The surface covered by this minibinder lies on a bacterial DUF2383 domain-containing protein. It runs from the end of one helix, through a short loop, and along the next helix, presenting a mixture of nonpolar, polar and charged side chains.

Target sequence: MKKEDKILVKLNDVFLMNEAIEKTYEKTCEKASNTSTKAFLKEKSLERHNFGEMLQDEIKKFDTNVEESIMTRRRYHLYMKSFSSLLQIENNRDLLNAIYDVELLCIEKYNKLLREINLSLSLCRLLVKQQDNIQNGMRLIKKELVFIK

Starting binder, 67 residues: GAEAMKRELEAMEGILRRLDAKYARLTAKAKTGEGKQAVEQTQIAIHALLVAYQQLKRTYGDTLDAQ

Computed backbone of the complex, before any changes:
């Protein structure tokens, strides 16, 4: 597999994960009762929409259209299935912990892609910026968890 | 501690700005194999520094939260 194909596969995986997180946070926001948690989920869902658009712009720079493959649809559905457990959580503390774990998994996917050699500078800068935004959100969750003991 | 990490982050930002300028100059002049190699080497350096910068920025944020 060419170096560019390897990067594209990992970039598409990061994209699909963000799309699944966006949808999951939207649905979870609708069901959550805690006002602070709903506001966080709404804000992060909108942020993930923007992340997805910018990642898609980077994907389009490659010669191969990977978005419509059968494997892409399967990977998206696997993420949606994995994240659907958030919809079953009623306790706010447990929900915040689960959101934190989703964000941590996302950080690891960004790290995996960032370890690839010869990323374009535009892609590298985008990934670092998005990862920073995710980490800031994780800090807010931790502060809230300490507060609600 | 946190003040030293803040100074290091600011220093890394300065280095990144200088490397960005170097990258732009090299890219504008890259017509030969040697010129293209210099562009690639600079890109690799910027990439590595961006990753290191993000890790230190995370550590700095964690340190502030622990206070």
């Amino acid at each position: 597999m060419k170096k560019e194909d390897k990067i594209l596969v990992k970039l598409n995986d990061v994209f699909l994960m963000n799309e699944a997180i966006e949808k999951t946070y939207e649905k979870t926001c609708e069901k959550a009762s805690n006002t602070s948690t709903k506001a966080f989920l709404k804000e992060k869902s909108l942020e993930r929409h923007n992340f997805g658009e910018m990642l898609q712009d980077e994907i389009k720079k490659f010669d191969t259209n990977v978005e419509e493959s059968i494997m892409t649809r399967r990977r998206y559905h696997l993420y949606m299935k994995s994240f659907s457990s958030l919809l079953q959580i009623e306790n706010n503390r447990d929900l915040l912990n689960a959101i934190y774990d989703v964000e941590l998994l996302c950080i690891e996917k960004y790290n995996k892609l960032l370890r690839e050699i010869n990323l374009s500078l535009s892609l590298c800068r985008l990934l670092v910026k998005q990862q920073d935004n995710i980490q800031n959100g994780m800090r807010l969750i931790k502060k809230e968890l300490v507060f609600i003991k | 501690g946190a003040e030293a990490m803040k100074r290091e982050l600011e220093a890394m930002e300065g280095i990144l700005r200088r490397l960005d300028a170097k990258y732009a100059r090299l890219t504008a002049k890259a017509k030969t194999g040697e010129g293209k190699q210099a562009v690639e080497q600079t890109q690799i350096a910027i990439h590595a520094l961006l990753v290191a910068y993000q890790q230190l920025k995370r550590t700095y944020g964690d340190t502030l939260d622990a206070q």

All structures and effects on binding described here are computed rather than measured. Each variant carries one or more replacements and is compared with its parent, the best design up to that point. The first parent is the starting binder, which has no reliably predicted position on the target.

R58Y, in the binder's second helix, brings no real departure from the parent in predicted affinity. Neither the arginine nor the tyrosine version settles into a clear pose, so there are no contacts to compare. R58 stays.

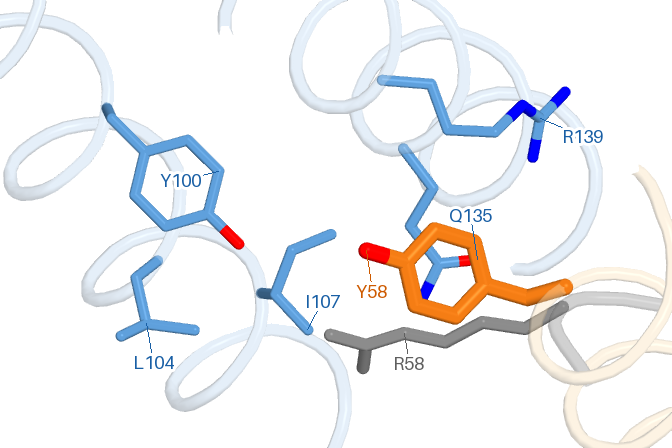
R58Y, with the old side chain in gray, the new one in orange, and target residues Y100, L104, I107, Q135 and R139 in blue. Dashes in these pictures mark polar contacts in a single prediction; a bond that most other predictions lack is treated as absent in the text.

The V51M variant is set against the parent, and its modelled binding is inferior. Methionine puts a longer, more flexible nonpolar side chain on the second helix, but with the binder's placement still uncertain, the loss has no visible structural cause.

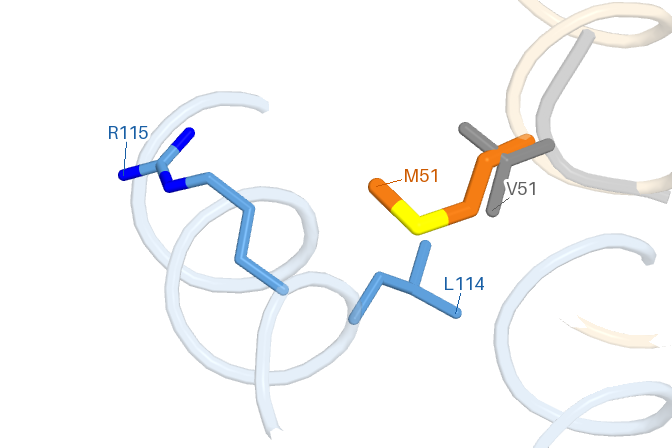
V51M beside target residues L114 and R115.

With Q43L, also on the second helix, the result is predicted to be a looser binder than the parent. Leucine gives up the hydrogen-bonding ability of glutamine's side chain, though neither version docks reliably enough to show whether that matters. The parent stands.

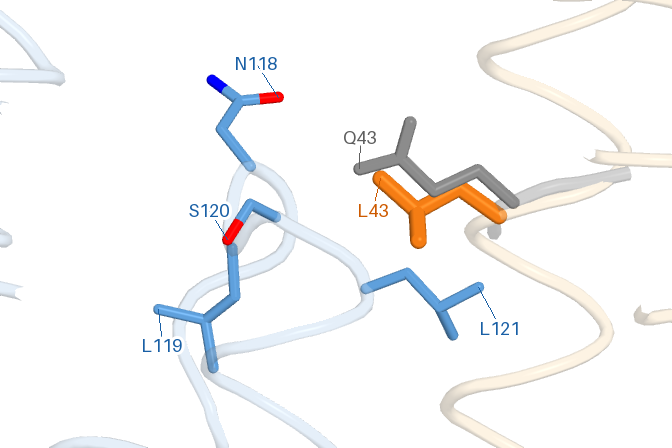
Q43L with target residues N118, L119, S120 and L121.

In the computational screen, D20S is predicted to weaken binding. It removes a negative charge from the binder's first helix. Again there is no dependable pose to interpret, and the starting binder remains the parent.

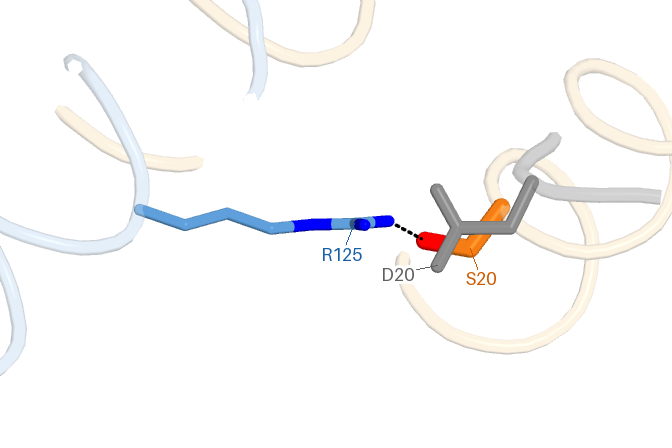
D20S and target residue R125.

When Q54Y is applied, binding is expected to strengthen greatly. The binder now takes a definite position, with Y54 on its second helix lying against target V128 and D132. A broad ring plausibly covers the nonpolar valine better than glutamine's amide can. Q54Y is carried forward.

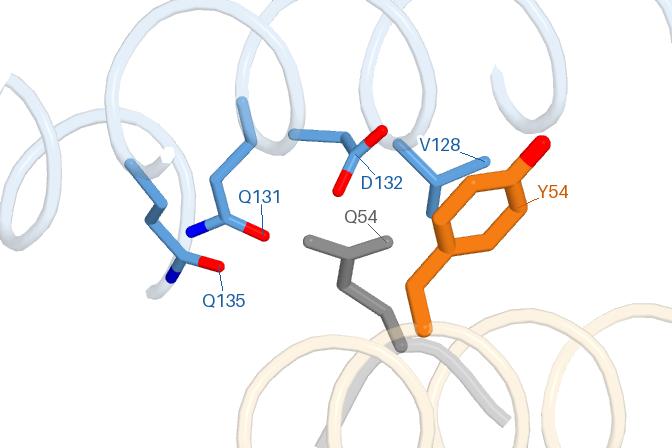
Q54Y among target residues V128, Q131, D132 and Q135.

The predicted affinity conferred by H47Y/V51N trails far behind the parent's. In the parent, binder H47 hydrogen-bonds to the backbone of target L114 and rests against L119 and C124, while binder V51 just grazes target L114 and V128. The variant loses its defined pose and is dropped. Tyrosine may be too large for the histidine's site, or asparagine too polar for its surroundings, but the two effects cannot be separated.

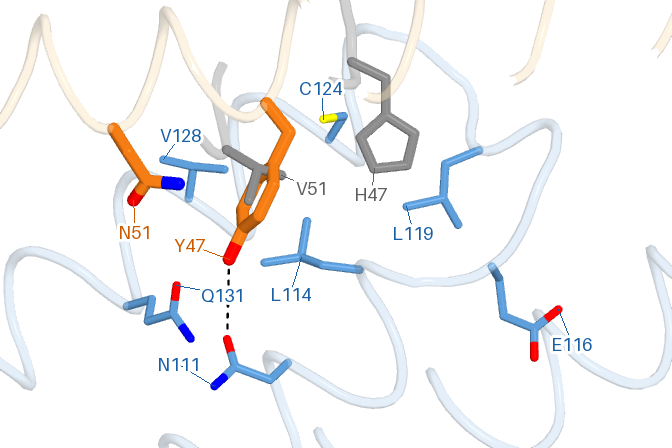
H47Y/V51N with nearby target residues, including L114, L119, C124 and V128.

For R58F, the affinity prediction shows little departure from the parent. Binder R58 leans on target Q135, and phenylalanine does the same. Either large side chain seems able to supply this contact, and the arginine is retained.

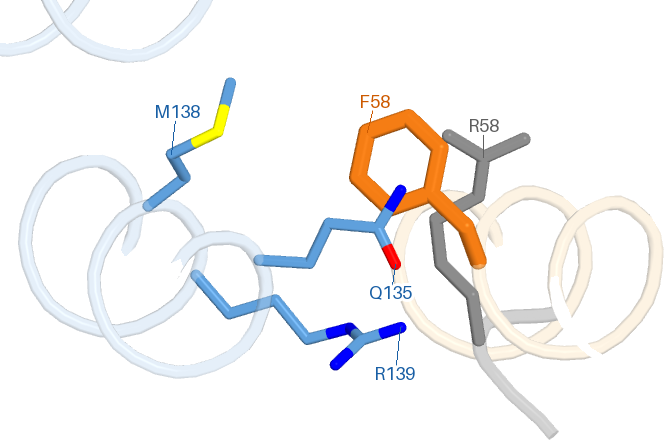
R58F near target residues Q135, M138 and R139.

Set against the parent, D20K/D65N is computed to be an inferior binder. Binder D20 forms a salt bridge with target R125, and binder D65, near the end of the second helix, pairs with target R139 and K143. Neither new residue keeps a steady contact, and the pose changes. Reversing one charge and removing another probably spoils the match to these basic residues, though the share due to each is unknown. Both aspartates stay.

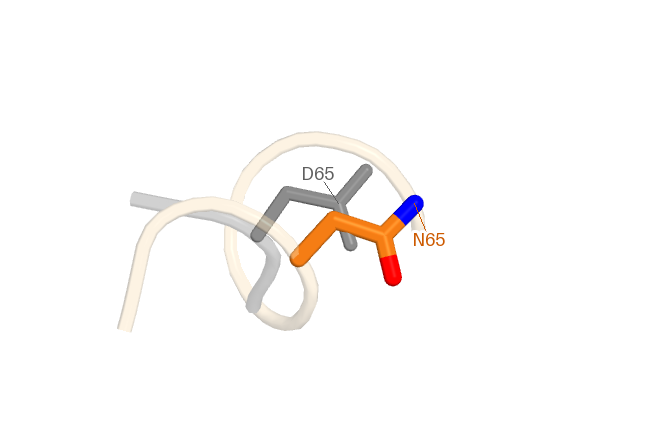
D65N, with the old binder laid onto the new pose and no target residue close enough to draw.

Q43R yields what is predicted to be a much tighter binder than the parent. Binder Q43 hydrogen-bonds to the backbone of target L119 and lies against L121. Arginine keeps these contacts and also bonds to the backbone of I117 in the target's loop. Its length and hydrogen-donating guanidinium group likely let it span the loop's exposed carbonyls. Elsewhere, binder I44 comes to rest on target I117, and binder R58 gains a hydrogen bond to target Q135. This variant becomes the parent.

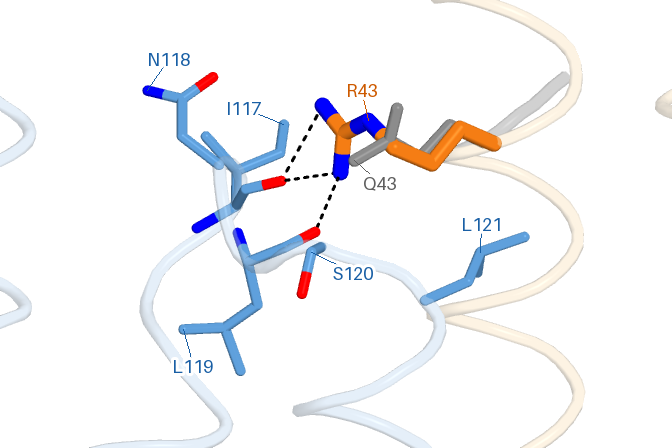
Q43R alongside target residues I117, N118, L119, S120 and L121.

The screen predicts that I46Y leaves binding essentially unchanged. Binder I46, on the second helix, sits against target L121. Tyrosine preserves that contact and adds packing and a hydrogen bond with target R125. The additions bring no evident benefit, perhaps because an exposed hydrogen bond only replaces bonds to water. I46 is kept.

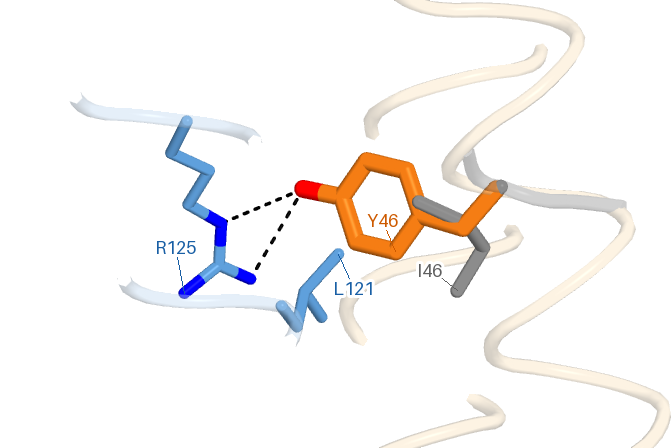
I46Y with target residues L121 and R125.

With Y54I applied, modelled binding persists at about the parent's level. Isoleucine still covers target V128 and D132, and the position now engages Q131 and Q135 too, while binder L50 reaches target V128. In exchange, binder R58 bonds to target Q135 through its backbone instead of its side chain, and the salt bridges from binder D62 to target R139 and binder D65 to target K143 disappear. Position 54 appears to need nonpolar bulk more than a ring as such. The parent keeps Y54.

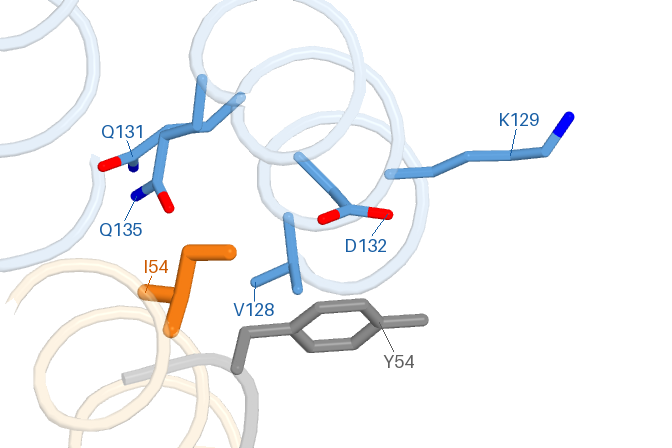
Y54I among target residues V128, K129, Q131, D132 and Q135.

The computed affinity of D20G roughly equals that of the parent. Glycine gives up the salt bridge to target R125 and makes only glancing contact with it, so that bridge seems dispensable in this parent. The contacts do not explain why serine fares worse in the starting binder, although the rest of that design differs. D20G is not adopted.

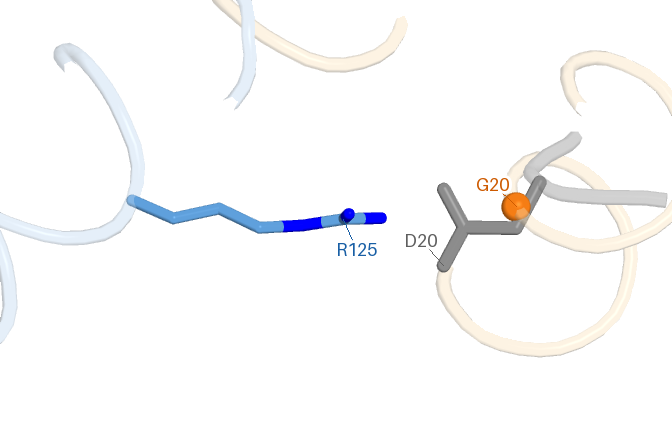
D20G and target residue R125.

L50A registers a steep decline from the parent in predicted affinity. Binder L50 lies midway along the second helix, pressed against target R125, and with alanine there the binder can no longer be placed reliably. Arginine's long hydrocarbon stem offers a packing surface, and leucine probably fills space beside it that a methyl group leaves empty. L50 stays.

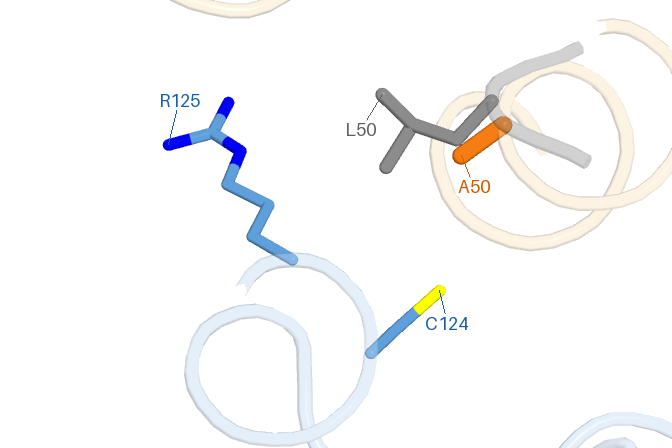
L50A beside target residues C124 and R125.

The I15E variant, compared with the parent, shows superior modelled binding. Neither isoleucine nor glutamate at this first-helix position makes lasting contact with the target, so contacts do not explain the gain. An added negative charge might suit the basic target site at a distance, but that is conjecture. I15E is carried forward.

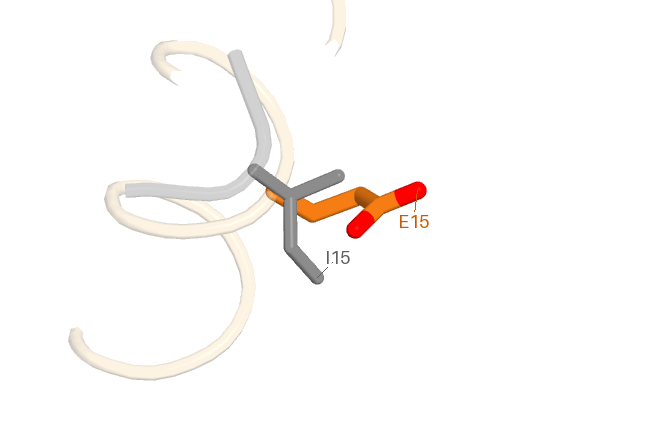
I15E, with no target residue close enough to draw.

G35Q/D62V produces a binder expected to be tighter than the parent. Binder position 35, early in the second helix, has no steady target contact before or after. At the far end of that helix, V62 only brushes target R139 where D62 forms a salt bridge, and a hydrogen bond from the backbone of binder R58 to target R139 also goes. These losses do not account for an improvement. Glutamine favors a helix more than glycine does, which could help, but neither replacement is tested alone. Both enter the parent.

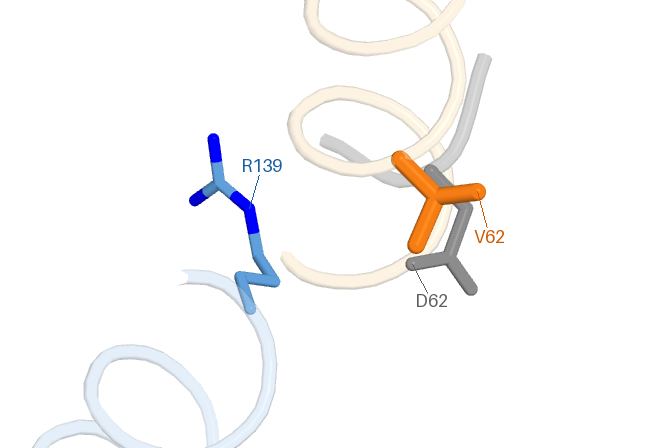
D62V and target residue R139.

In the screen, R43H/D65E is predicted to weaken binding sharply. Histidine at binder position 43 keeps the bond to the backbone of target L119 and the contact with L121, but loses I117 and N118. Binder E65 merely rests against target R139, without the salt bridges that D65 makes to target R139 and K143. Binder G61 also loses its backbone bond to target R139, although binder L50 gains contact with target C124. Both ends of the interface suffer, so neither replacement can be blamed alone, and the pair is rejected.

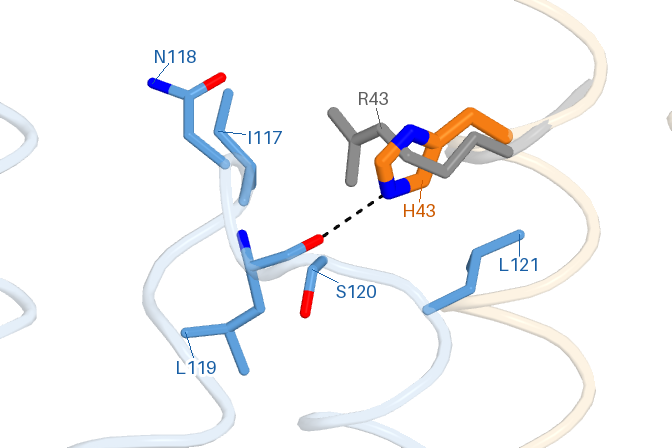
R43H alongside target residues I117, N118, L119, S120 and L121.

When H47F is applied, predicted binding weakens greatly. Phenylalanine still nestles against target I117, L119 and C124, and binder L50 again picks up target C124, but the hydrogen bond to the backbone of target L114 is gone. Since the packing partners survive, the likely cause is the loss of histidine's polar ring nitrogen, possibly together with the larger ring. That reading also fits H47Y/V51N. H47 is retained.

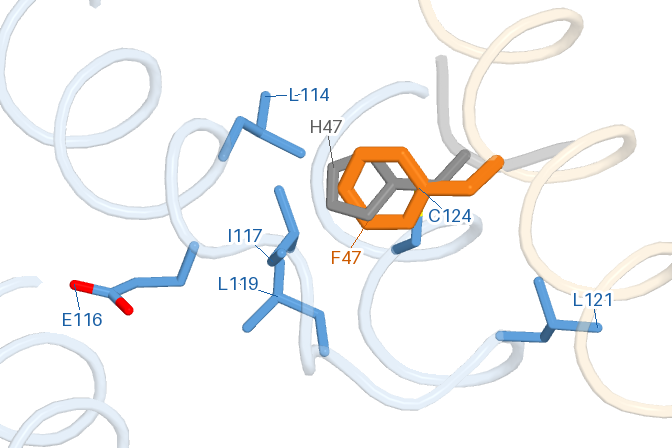
H47F among target residues L114, E116, I117, L119, L121 and C124.

The affinity predicted for A11R is on a par with the parent's. This first-helix position makes no sustained contact with the target as either alanine or arginine, consistent with its indifference to the change. The replacement is not kept.

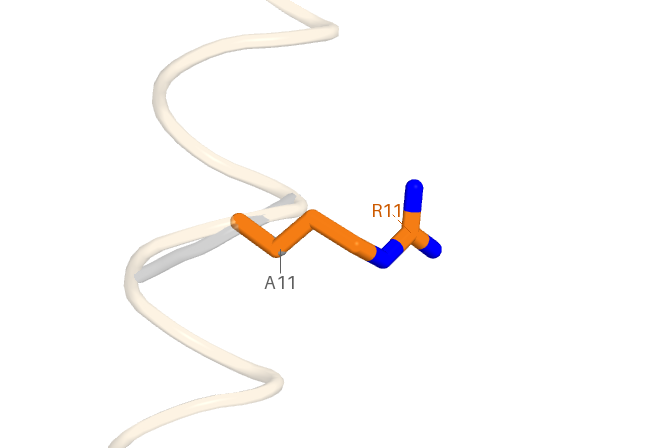
A11R, with no target residue near enough to show.

The best design overall is I15E/G35Q/Q43R/Q54Y/D62V, which has a confidently modelled interface and is predicted to bind far better than the starting binder.

Final sequence: GAEAMKRELEAMEGELRRLDAKYARLTAKAKTGEQKQAVEQTRIAIHALLVAYYQLKRTYGVTLDAQ

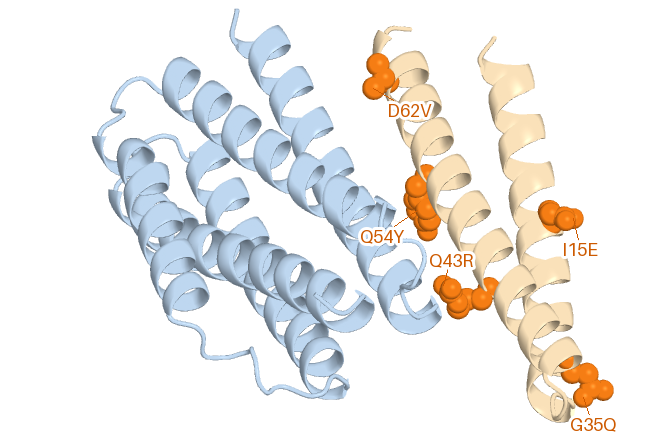
The whole final complex, with the target in pale blue, the binder in pale orange, and side chains that differ from the start as orange spheres.

The predictions favor a binder that lays one helix along this site and hydrogen-bonds to the backbone in and beside the target's loop. Binder position 43 does best with arginine, a long donor that reaches the backbone of target I117 and L119. Binder position 47 does best with histidine, which combines packing with a bond to the backbone of target L114. The middle of the interface favors nonpolar bulk: leucine at binder position 50 against target R125, and tyrosine or isoleucine at binder position 54 over target V128 and D132. Binder Y23, I44, I46 and V51 complete the cover over target L114, I117 and L121.

Farther along, the modelled interface turns polar, with binder K57 paired to target D132, binder R58 bonded to target Q135, and binder D65 bridging target R139 and K143. Aspartate is the safer choice at position 65, though the evidence comes only from paired replacements. The salt bridges from binder positions 20 and 62 appear dispensable, and aromatic rings at 46 or 58 add nothing evident, whereas glutamate at 15 helps without a steady contact. The predictions argue against shrinking binder L50, exchanging H47 for a larger aromatic ring, or shortening R43, and they give no support to methionine or asparagine in place of V51.